Engineer: The target is the Gnk2-homologous domain of Arabidopsis thaliana cysteine-rich receptor-like protein kinase 21: APTCIQRSDFFKANGPYDINLRAMLSSLPSRVKDNEGFYKTPFKPGPNIAHGLGMCSRGTTTQDCSDCITSVSHTLLHTCPNQAEAIDWSSGDSLCLVRYSNHLI

The starting binder is a nanobody: EVQLVESGGGLVQPGRSLTLSCAASGSISSLSLNGWYRQAPGKQRELVAAIFRRMIFEADSVKGRFTISRDNAKNSIYLQMNSLRPEDTALYYCARTDVGVTFETYWGQGTQVTVSS

This is the structural model for those sequences.
Amino acid sequence: APTCIQRSDFFKANGPYDINLRAMLSSLPSRVKDNEGFYKTPFKPGPNIAHGLGMCSRGTTTQDCSDCITSVSHTLLHTCPNQAEAIDWSSGDSLCLVRYSNHLI
Amino acid sequence: EVQLVESGGGLVQPGRSLTLSCAASGSISSLSLNGWYRQAPGKQRELVAAIFRRMIFEADSVKGRFTISRDNAKNSIYLQMNSLRPEDTALYYCARTDVGVTFETYWGQGTQVTVSS
């Protein structure tokens, strides 16, 4: 289940952080897949930086990893609207997790 | 606040084994993302292995040789390092991100592993 970080700032819809966050999350499935199942990066250094982290469990196929990160990212944005930091993981406990933050992670 | 203390590093010959330990104390949440990172001289810190719930990640450079594990009763994670190679020489750090409490990432001070012939 998603965990929306309650102490985090709220960002403005369609603002620069929102744009960077969505771009970062859209790139995350391919980047996690291409980096052995784990990827951590800042996106767009500067005051609206979006830090992302994706991880797929050992033994996950590249396709399942990419699909899982995509699905979890979508759920996270829907469930934690406009929250600057959040984390979610796949149903059950075995496939992938996604975290984002406006702070270094 | 959470404090992390690594132990178990040392000087070993290639092909030998070491077990690293990382004990957490302080305001511990029941759910955390835990990892082992390493930093060789002149290189950037890199993730070696991570564990969250039943999910395990292992970097390709250590697959089949290193195993991360967790003992929740002791608030500890471990890294079993087998078949050590000179390129595994680095300062090894544990990291912990508490989920549902602080959401901050805590780092230990590191333990040195040196593998030399």

How does it sit?

Analyst: Every structure and outcome here is a computed prediction, not a measurement. Numbering is sequential along each chain, with no antibody scheme.

CDR2 lies across the target's strands. Binder F52 rests on target W89 and L97, binder F57 on target G37, F38 and M55, and the binder's own M55 nestles among target M55, S57, W89 and residues 94 to 97. Binder E58 and R54 form salt bridges with target loop residues R58 and D93, respectively. From CDR1, L31 meets target W89, while CDR3 places V99 against target I87 and F103 against target T3 and I5.

Engineer: If we swap in R53H, does the binder hold on any differently?

Analyst: Not really; predicted binding is about the same. This CDR2 arginine leans on target W89, whereas histidine only grazes target S94. The starting design remains the incumbent.

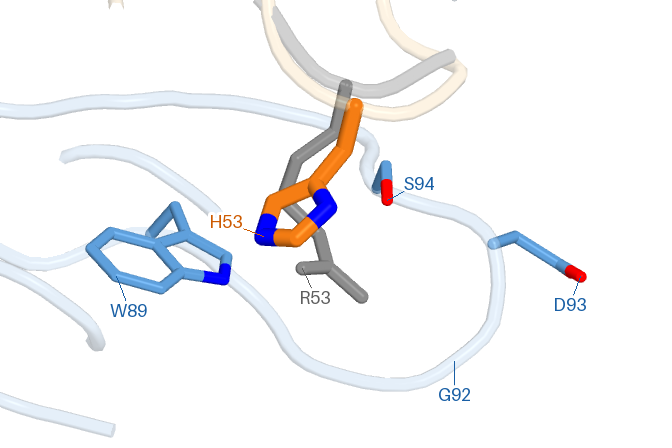
R53H, with the old side chain in gray, the new one in orange, and target W89, G92, D93 and S94 in blue. Here and below, any dashes link polar atoms that lie close in one sampled model; a bond that most other predictions lack is treated as absent in the text.

Engineer: Quick check on F57W with E58D: gain, loss or wash?

Analyst: A predicted gain. Tryptophan keeps phenylalanine's packing and adds a hydrogen bond to the backbone of target E36. The shorter aspartate stops packing against target R58 but keeps the salt bridge. Neither mutation can take sole credit, and both enter the incumbent.

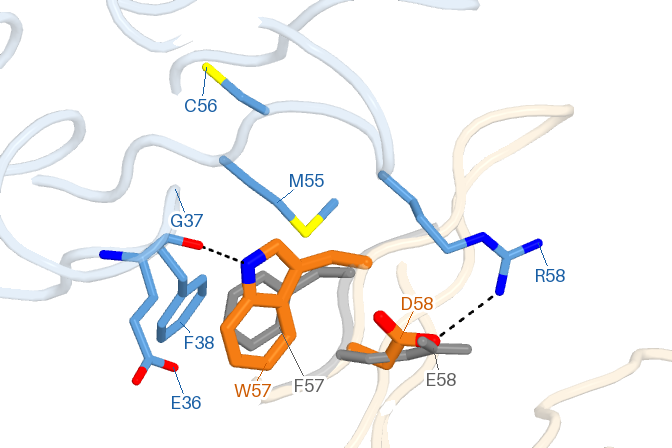
F57W and E58D with target E36, G37, F38, M55 and R58.

Engineer: What's the effect of D58F?

Analyst: Negative, and strongly so in the prediction. Phenylalanine hardly reaches target R58 and has no charge to pair with it, so the lost salt bridge is the likely cost.

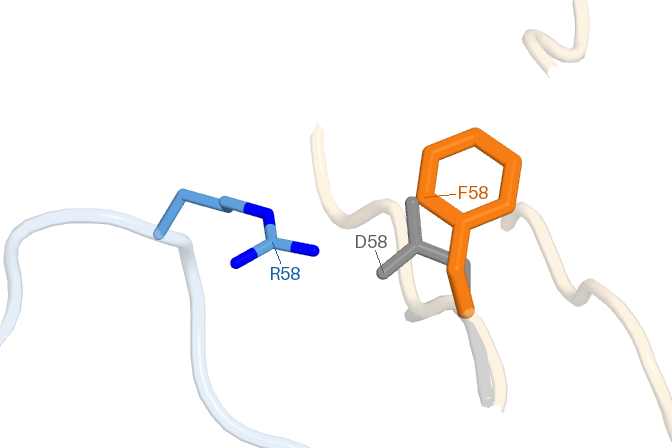
D58F beside target R58, with the old binder laid onto the new pose.

Engineer: Does D58G strengthen, weaken or preserve binding?

Analyst: It weakens it greatly, by this estimate. Glycine makes no lasting target contact. Since large and tiny neutral residues both fare badly, charge seems to matter more here than size.

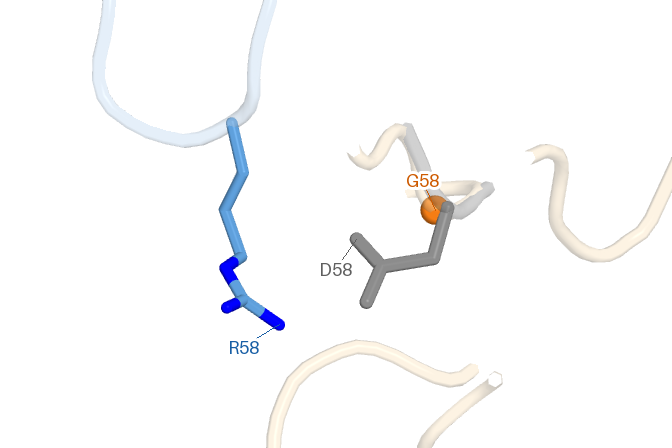
D58G beside target R58.

Engineer: Does W57N make the binder stickier?

Analyst: No, about equally sticky as modelled, so W57 stays. Asparagine gives up packing on target G37 and F38, keeps target M55, and hydrogen-bonds to the target backbone at E36, G37 and C56. Those polar contacts may compensate for the missing rings.

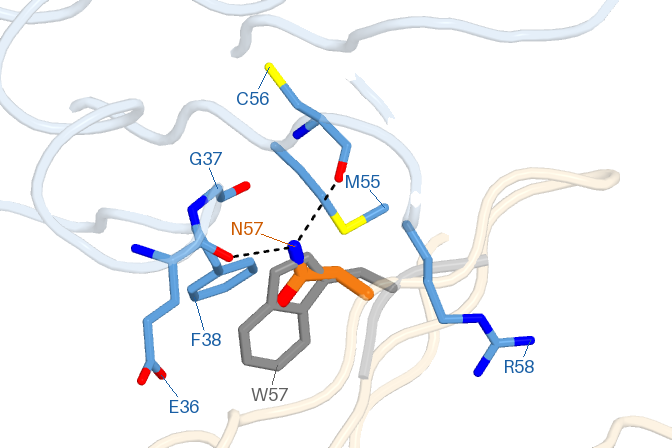
W57N with target E36, G37, F38, M55 and C56.

Engineer: Should I be worried or hopeful about I56R?

Analyst: Worried; binding is predicted to worsen. This CDR2 position keeps its backbone-to-backbone hydrogen bond with target R58 but no longer packs against it. A positive charge near that arginine may also be unfavorable.

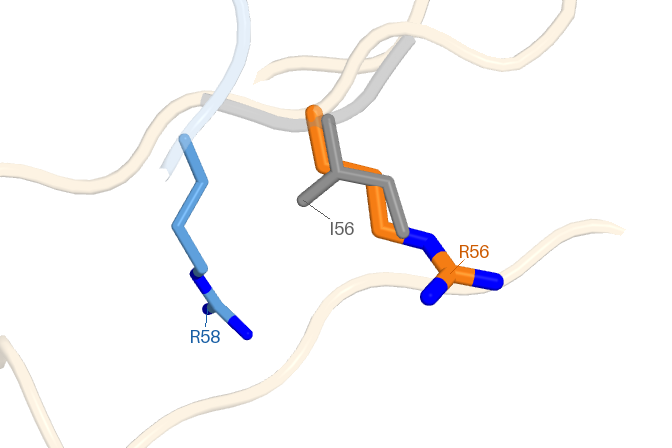
I56R beside target R58.

Engineer: Does W57V change the binder's hold?

Analyst: Yes, it is predicted to lose a great deal of hold. Valine still meets target G37, F38 and M55, but its side chain cannot hydrogen-bond. Tryptophan and asparagine both bond to the backbone of target E36, which suggests that this link matters.

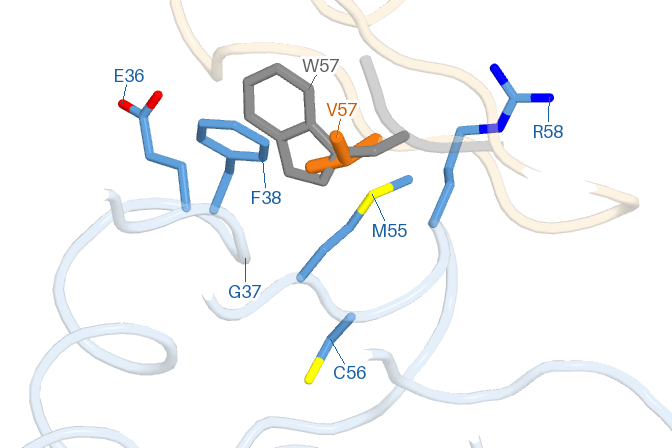
W57V with target E36, G37, F38 and M55.

Engineer: A50V, D58W and T102Y together: gain, loss or wash?

Analyst: A computed loss. In CDR2, valine touches target M55 as alanine does, and tryptophan trades the salt bridge to target R58 for packing and a backbone hydrogen bond. In CDR3, tyrosine loses threonine's backbone hydrogen bond to target R7. Removing binder D58 is a plausible cause, even though binder D60 now pairs with target R58.

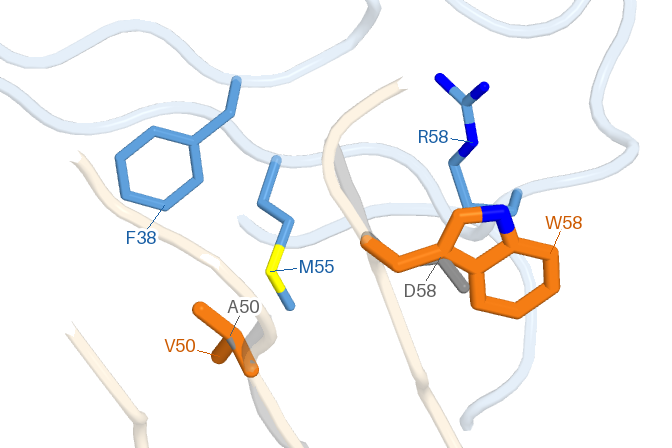
D58W and A50V with target F38, M55 and R58.

Engineer: What does A50L do to binding?

Analyst: Positive, as predicted. Alanine reaches only target M55, while leucine also reaches target F38, probably filling space over these hydrophobic strand residues. Elsewhere, binder I56 and V99 gain backbone hydrogen bonds to target S57 and R99, and binder F103 moves from target I5 to L53. This variant becomes the incumbent.

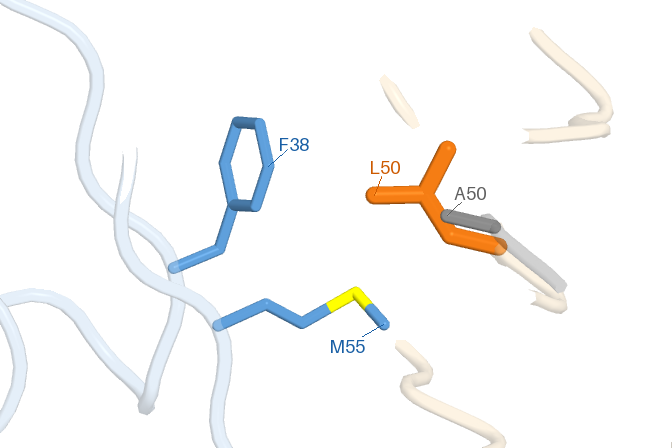
A50L with target F38 and M55.

Engineer: What's your estimate for W57Y with A59H: stronger, weaker or preserved?

Analyst: Weaker, by this estimate. Tyrosine retains only target F38, losing the bond to target E36, and histidine loses alanine's faint touch on that same glutamate. The binder shifts, and its I56 loses the backbone bonds to target S57 and R58. Either mutation could contribute.

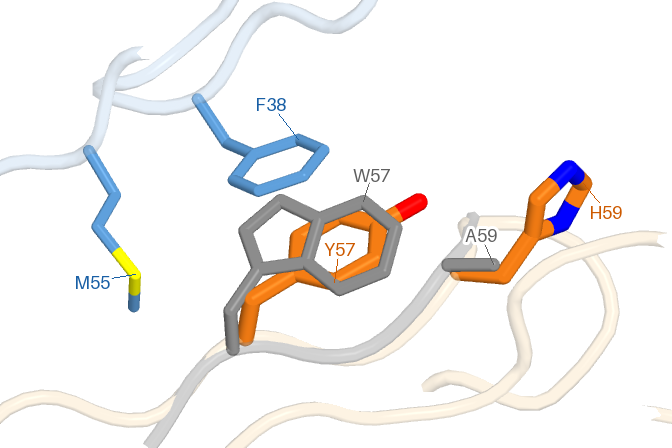
W57Y and A59H with target F38 and M55, the old binder laid onto the new pose.

Engineer: Do F52M, R54V and I56L make it stickier?

Analyst: No, far less sticky in the prediction. Methionine keeps target W89 and L97 but misses I87, which the incumbent's phenylalanine also covers. Valine loses arginine's hydrogen bond to the backbone of target G92. Leucine preserves isoleucine's backbone bonds, so the other two mutations look more suspect.

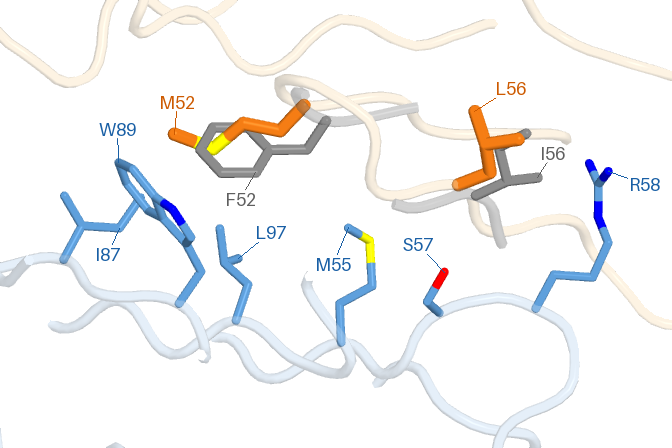
F52M and I56L with target S57, R58, I87, W89 and L97.

Engineer: Should I be worried or hopeful about F52M with G100M?

Analyst: Worried; predicted binding drops sharply. Binder position 52 again loses target I87. In CDR3, glycine brushes target I5, while its replacement finds no stable partner. A flat ring at 52 may cover the strands better, but neither variant isolates F52M.

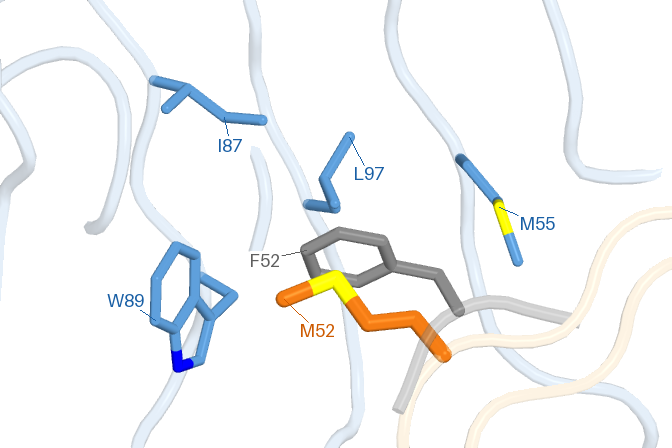
F52M with target M55, I87, W89 and L97.

Engineer: With M55L and I56Q swapped in, is the hold any different?

Analyst: Not really; the computed hold is much as before, and the incumbent stays. Leucine occupies nearly the same site as methionine, missing only target L95. Glutamine keeps the backbone bonds and adds packing and a hydrogen bond with target R58, without a net benefit for the pair.

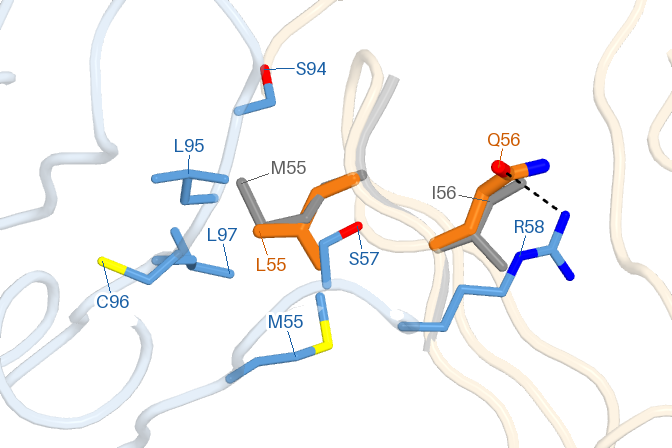
M55L and I56Q with target M55, S57, R58, L95 and L97.

Engineer: Gain, loss or wash for R53G, W57Y and F103Y?

Analyst: A predicted loss. Glycine gives up target W89, and tyrosine at 57 again keeps only target F38. In CDR3, position 103 leaves target L53, R99 and I105 for T3 and Q6. The whole binder shifts, so the blame cannot be divided.

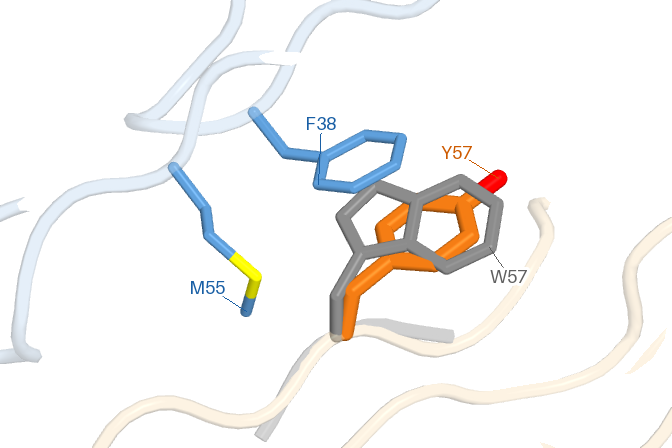
W57Y with target F38 and M55, the old binder laid onto the new pose.

Engineer: A verdict on the effect of L50A, W57Y and G100D?

Analyst: Negative, by a large predicted margin. Alanine loses target F38 and scarcely reaches target M55, undoing leucine's packing. Tyrosine keeps tryptophan's packing partners this time but lacks the bond to target E36. Aspartate makes no steady contact. The first two changes probably both hurt.

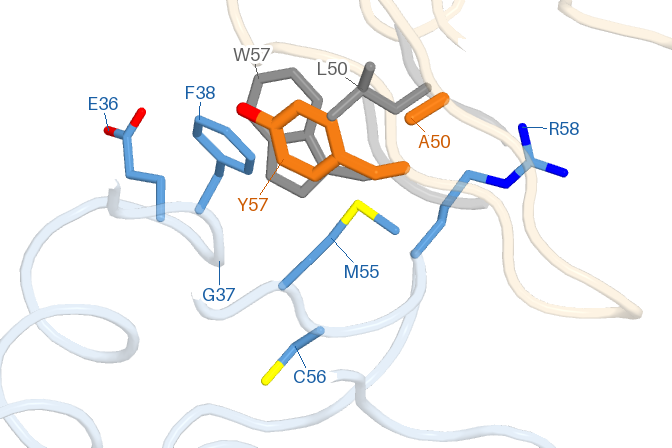
W57Y and L50A with target E36, G37, F38 and M55.

Engineer: Would L31T, R53M and D58W strengthen, weaken or preserve binding?

Analyst: Weaken it severely, by this estimate. Binder positions 31 and 53 both slip from packing against target W89 to skimming it, and tryptophan lies against target R58 without a salt bridge. The pose moves and binder I56 loses its backbone bonds, so several supports go at once.

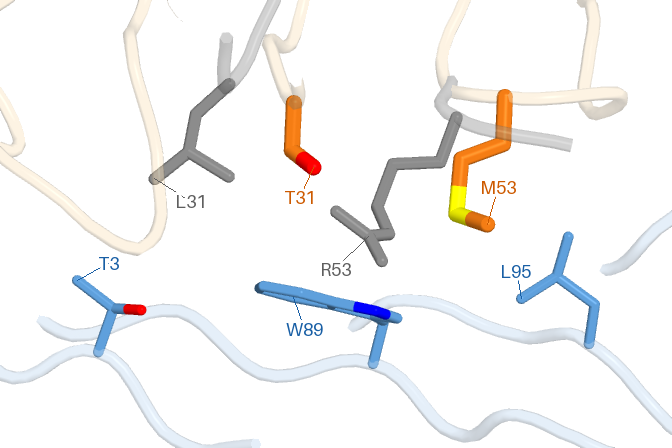
R53M and L31T with target T3, W89 and L95.

Engineer: Is the binder stickier with M55T?

Analyst: No, it is expected to be far less sticky. The binder's methionine fits among target M55, S57 and residues 94 to 97, and threonine may be too short and polar for a site that accepts leucine. This variant cannot be placed reliably on the target, so its contacts are unknown.

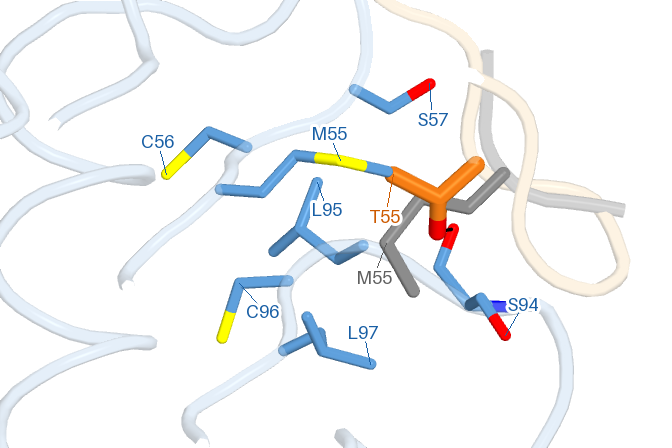
M55T with target M55, S57, S94, L95, C96 and L97.

Engineer: Is R53M alone cause for worry or hope?

Analyst: Worry; binding is predicted to be much worse. Methionine still rests on target W89, though binder L33 and M55 both lose target M55, and binder V99 loses its bond to target R99. The local contacts don't explain this, especially as histidine is tolerated in the starting design.

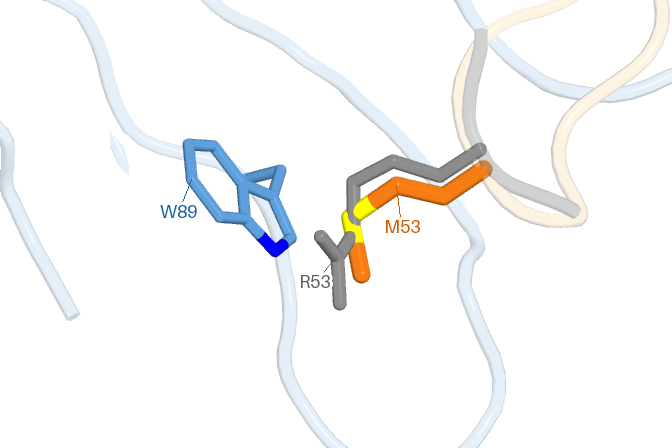
R53M beside target W89.

Engineer: If we swap in S32D, N34M and V99L, does it hold on any differently?

Analyst: Yes, it is predicted to hold on better, and this variant becomes the incumbent. In CDR3, leucine keeps valine's contact with target I87 and backbone bond to target R99, and also reaches target L97. CDR1 positions 32 and 34 have no steady target contact before or after. Extra hydrophobic packing is a plausible reason, but indirect help from CDR1 cannot be excluded.

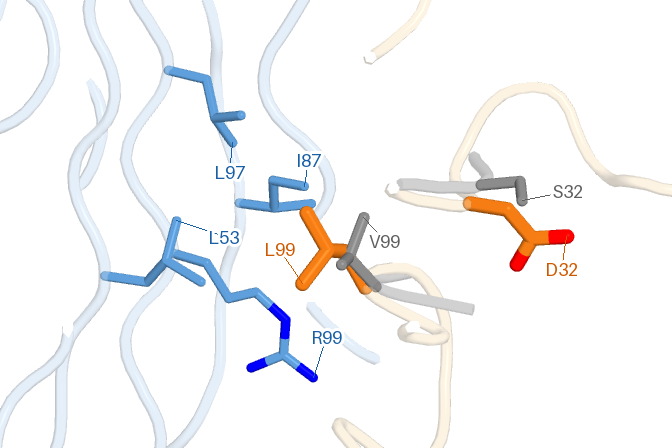
V99L and S32D with target L53, I87, L97 and R99.

Engineer: Which design is best overall?

Analyst: That one, carrying S32D, N34M, A50L, F57W, E58D and V99L. Its predicted binding is far better than the starting design's, and its interface is modelled with confidence: EVQLVESGGGLVQPGRSLTLSCAASGSISSLDLMGWYRQAPGKQRELVALIFRRMIWDADSVKGRFTISRDNAKNSIYLQMNSLRPEDTALYYCARTDLGVTFETYWGQGTQVTVSS

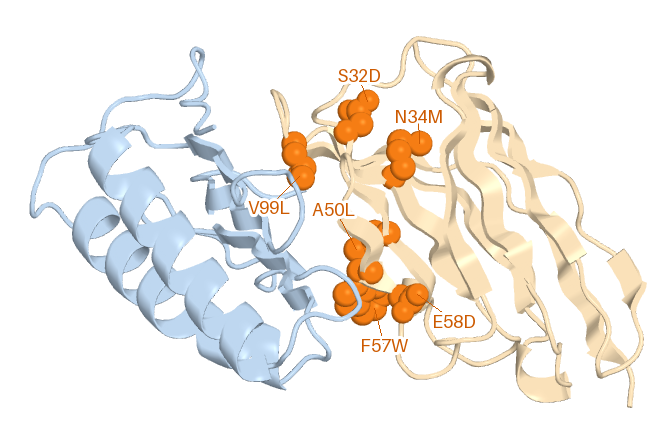
The final complex, with the target pale blue, the binder pale orange, and side chains that differ from the start as orange spheres.

Engineer: So what does this target want from a binder?

Analyst: The predictions favor hydrophobic cover over its strands, at target F38, M55, I87, W89 and L97, mostly supplied by CDR2. On the binder, that means leucine rather than alanine at 50 and a sizeable nonpolar side chain, methionine or leucine, at 55. Phenylalanine at 52 and leucine at 99 also look favorable, though only combined mutations support them.

They also favor polar anchors on the target's loops: an acidic residue at binder 58 to pair with target R58, and a side chain at binder 57, tryptophan or asparagine, that hydrogen-bonds to the backbone of target E36. Binder R53 is best kept, as is the backbone pairing of binder 56 with target R58.

On the binder, the predictions argue against a neutral residue at 58, valine and probably tyrosine at 57, arginine at 56, threonine at 55 and methionine at 53.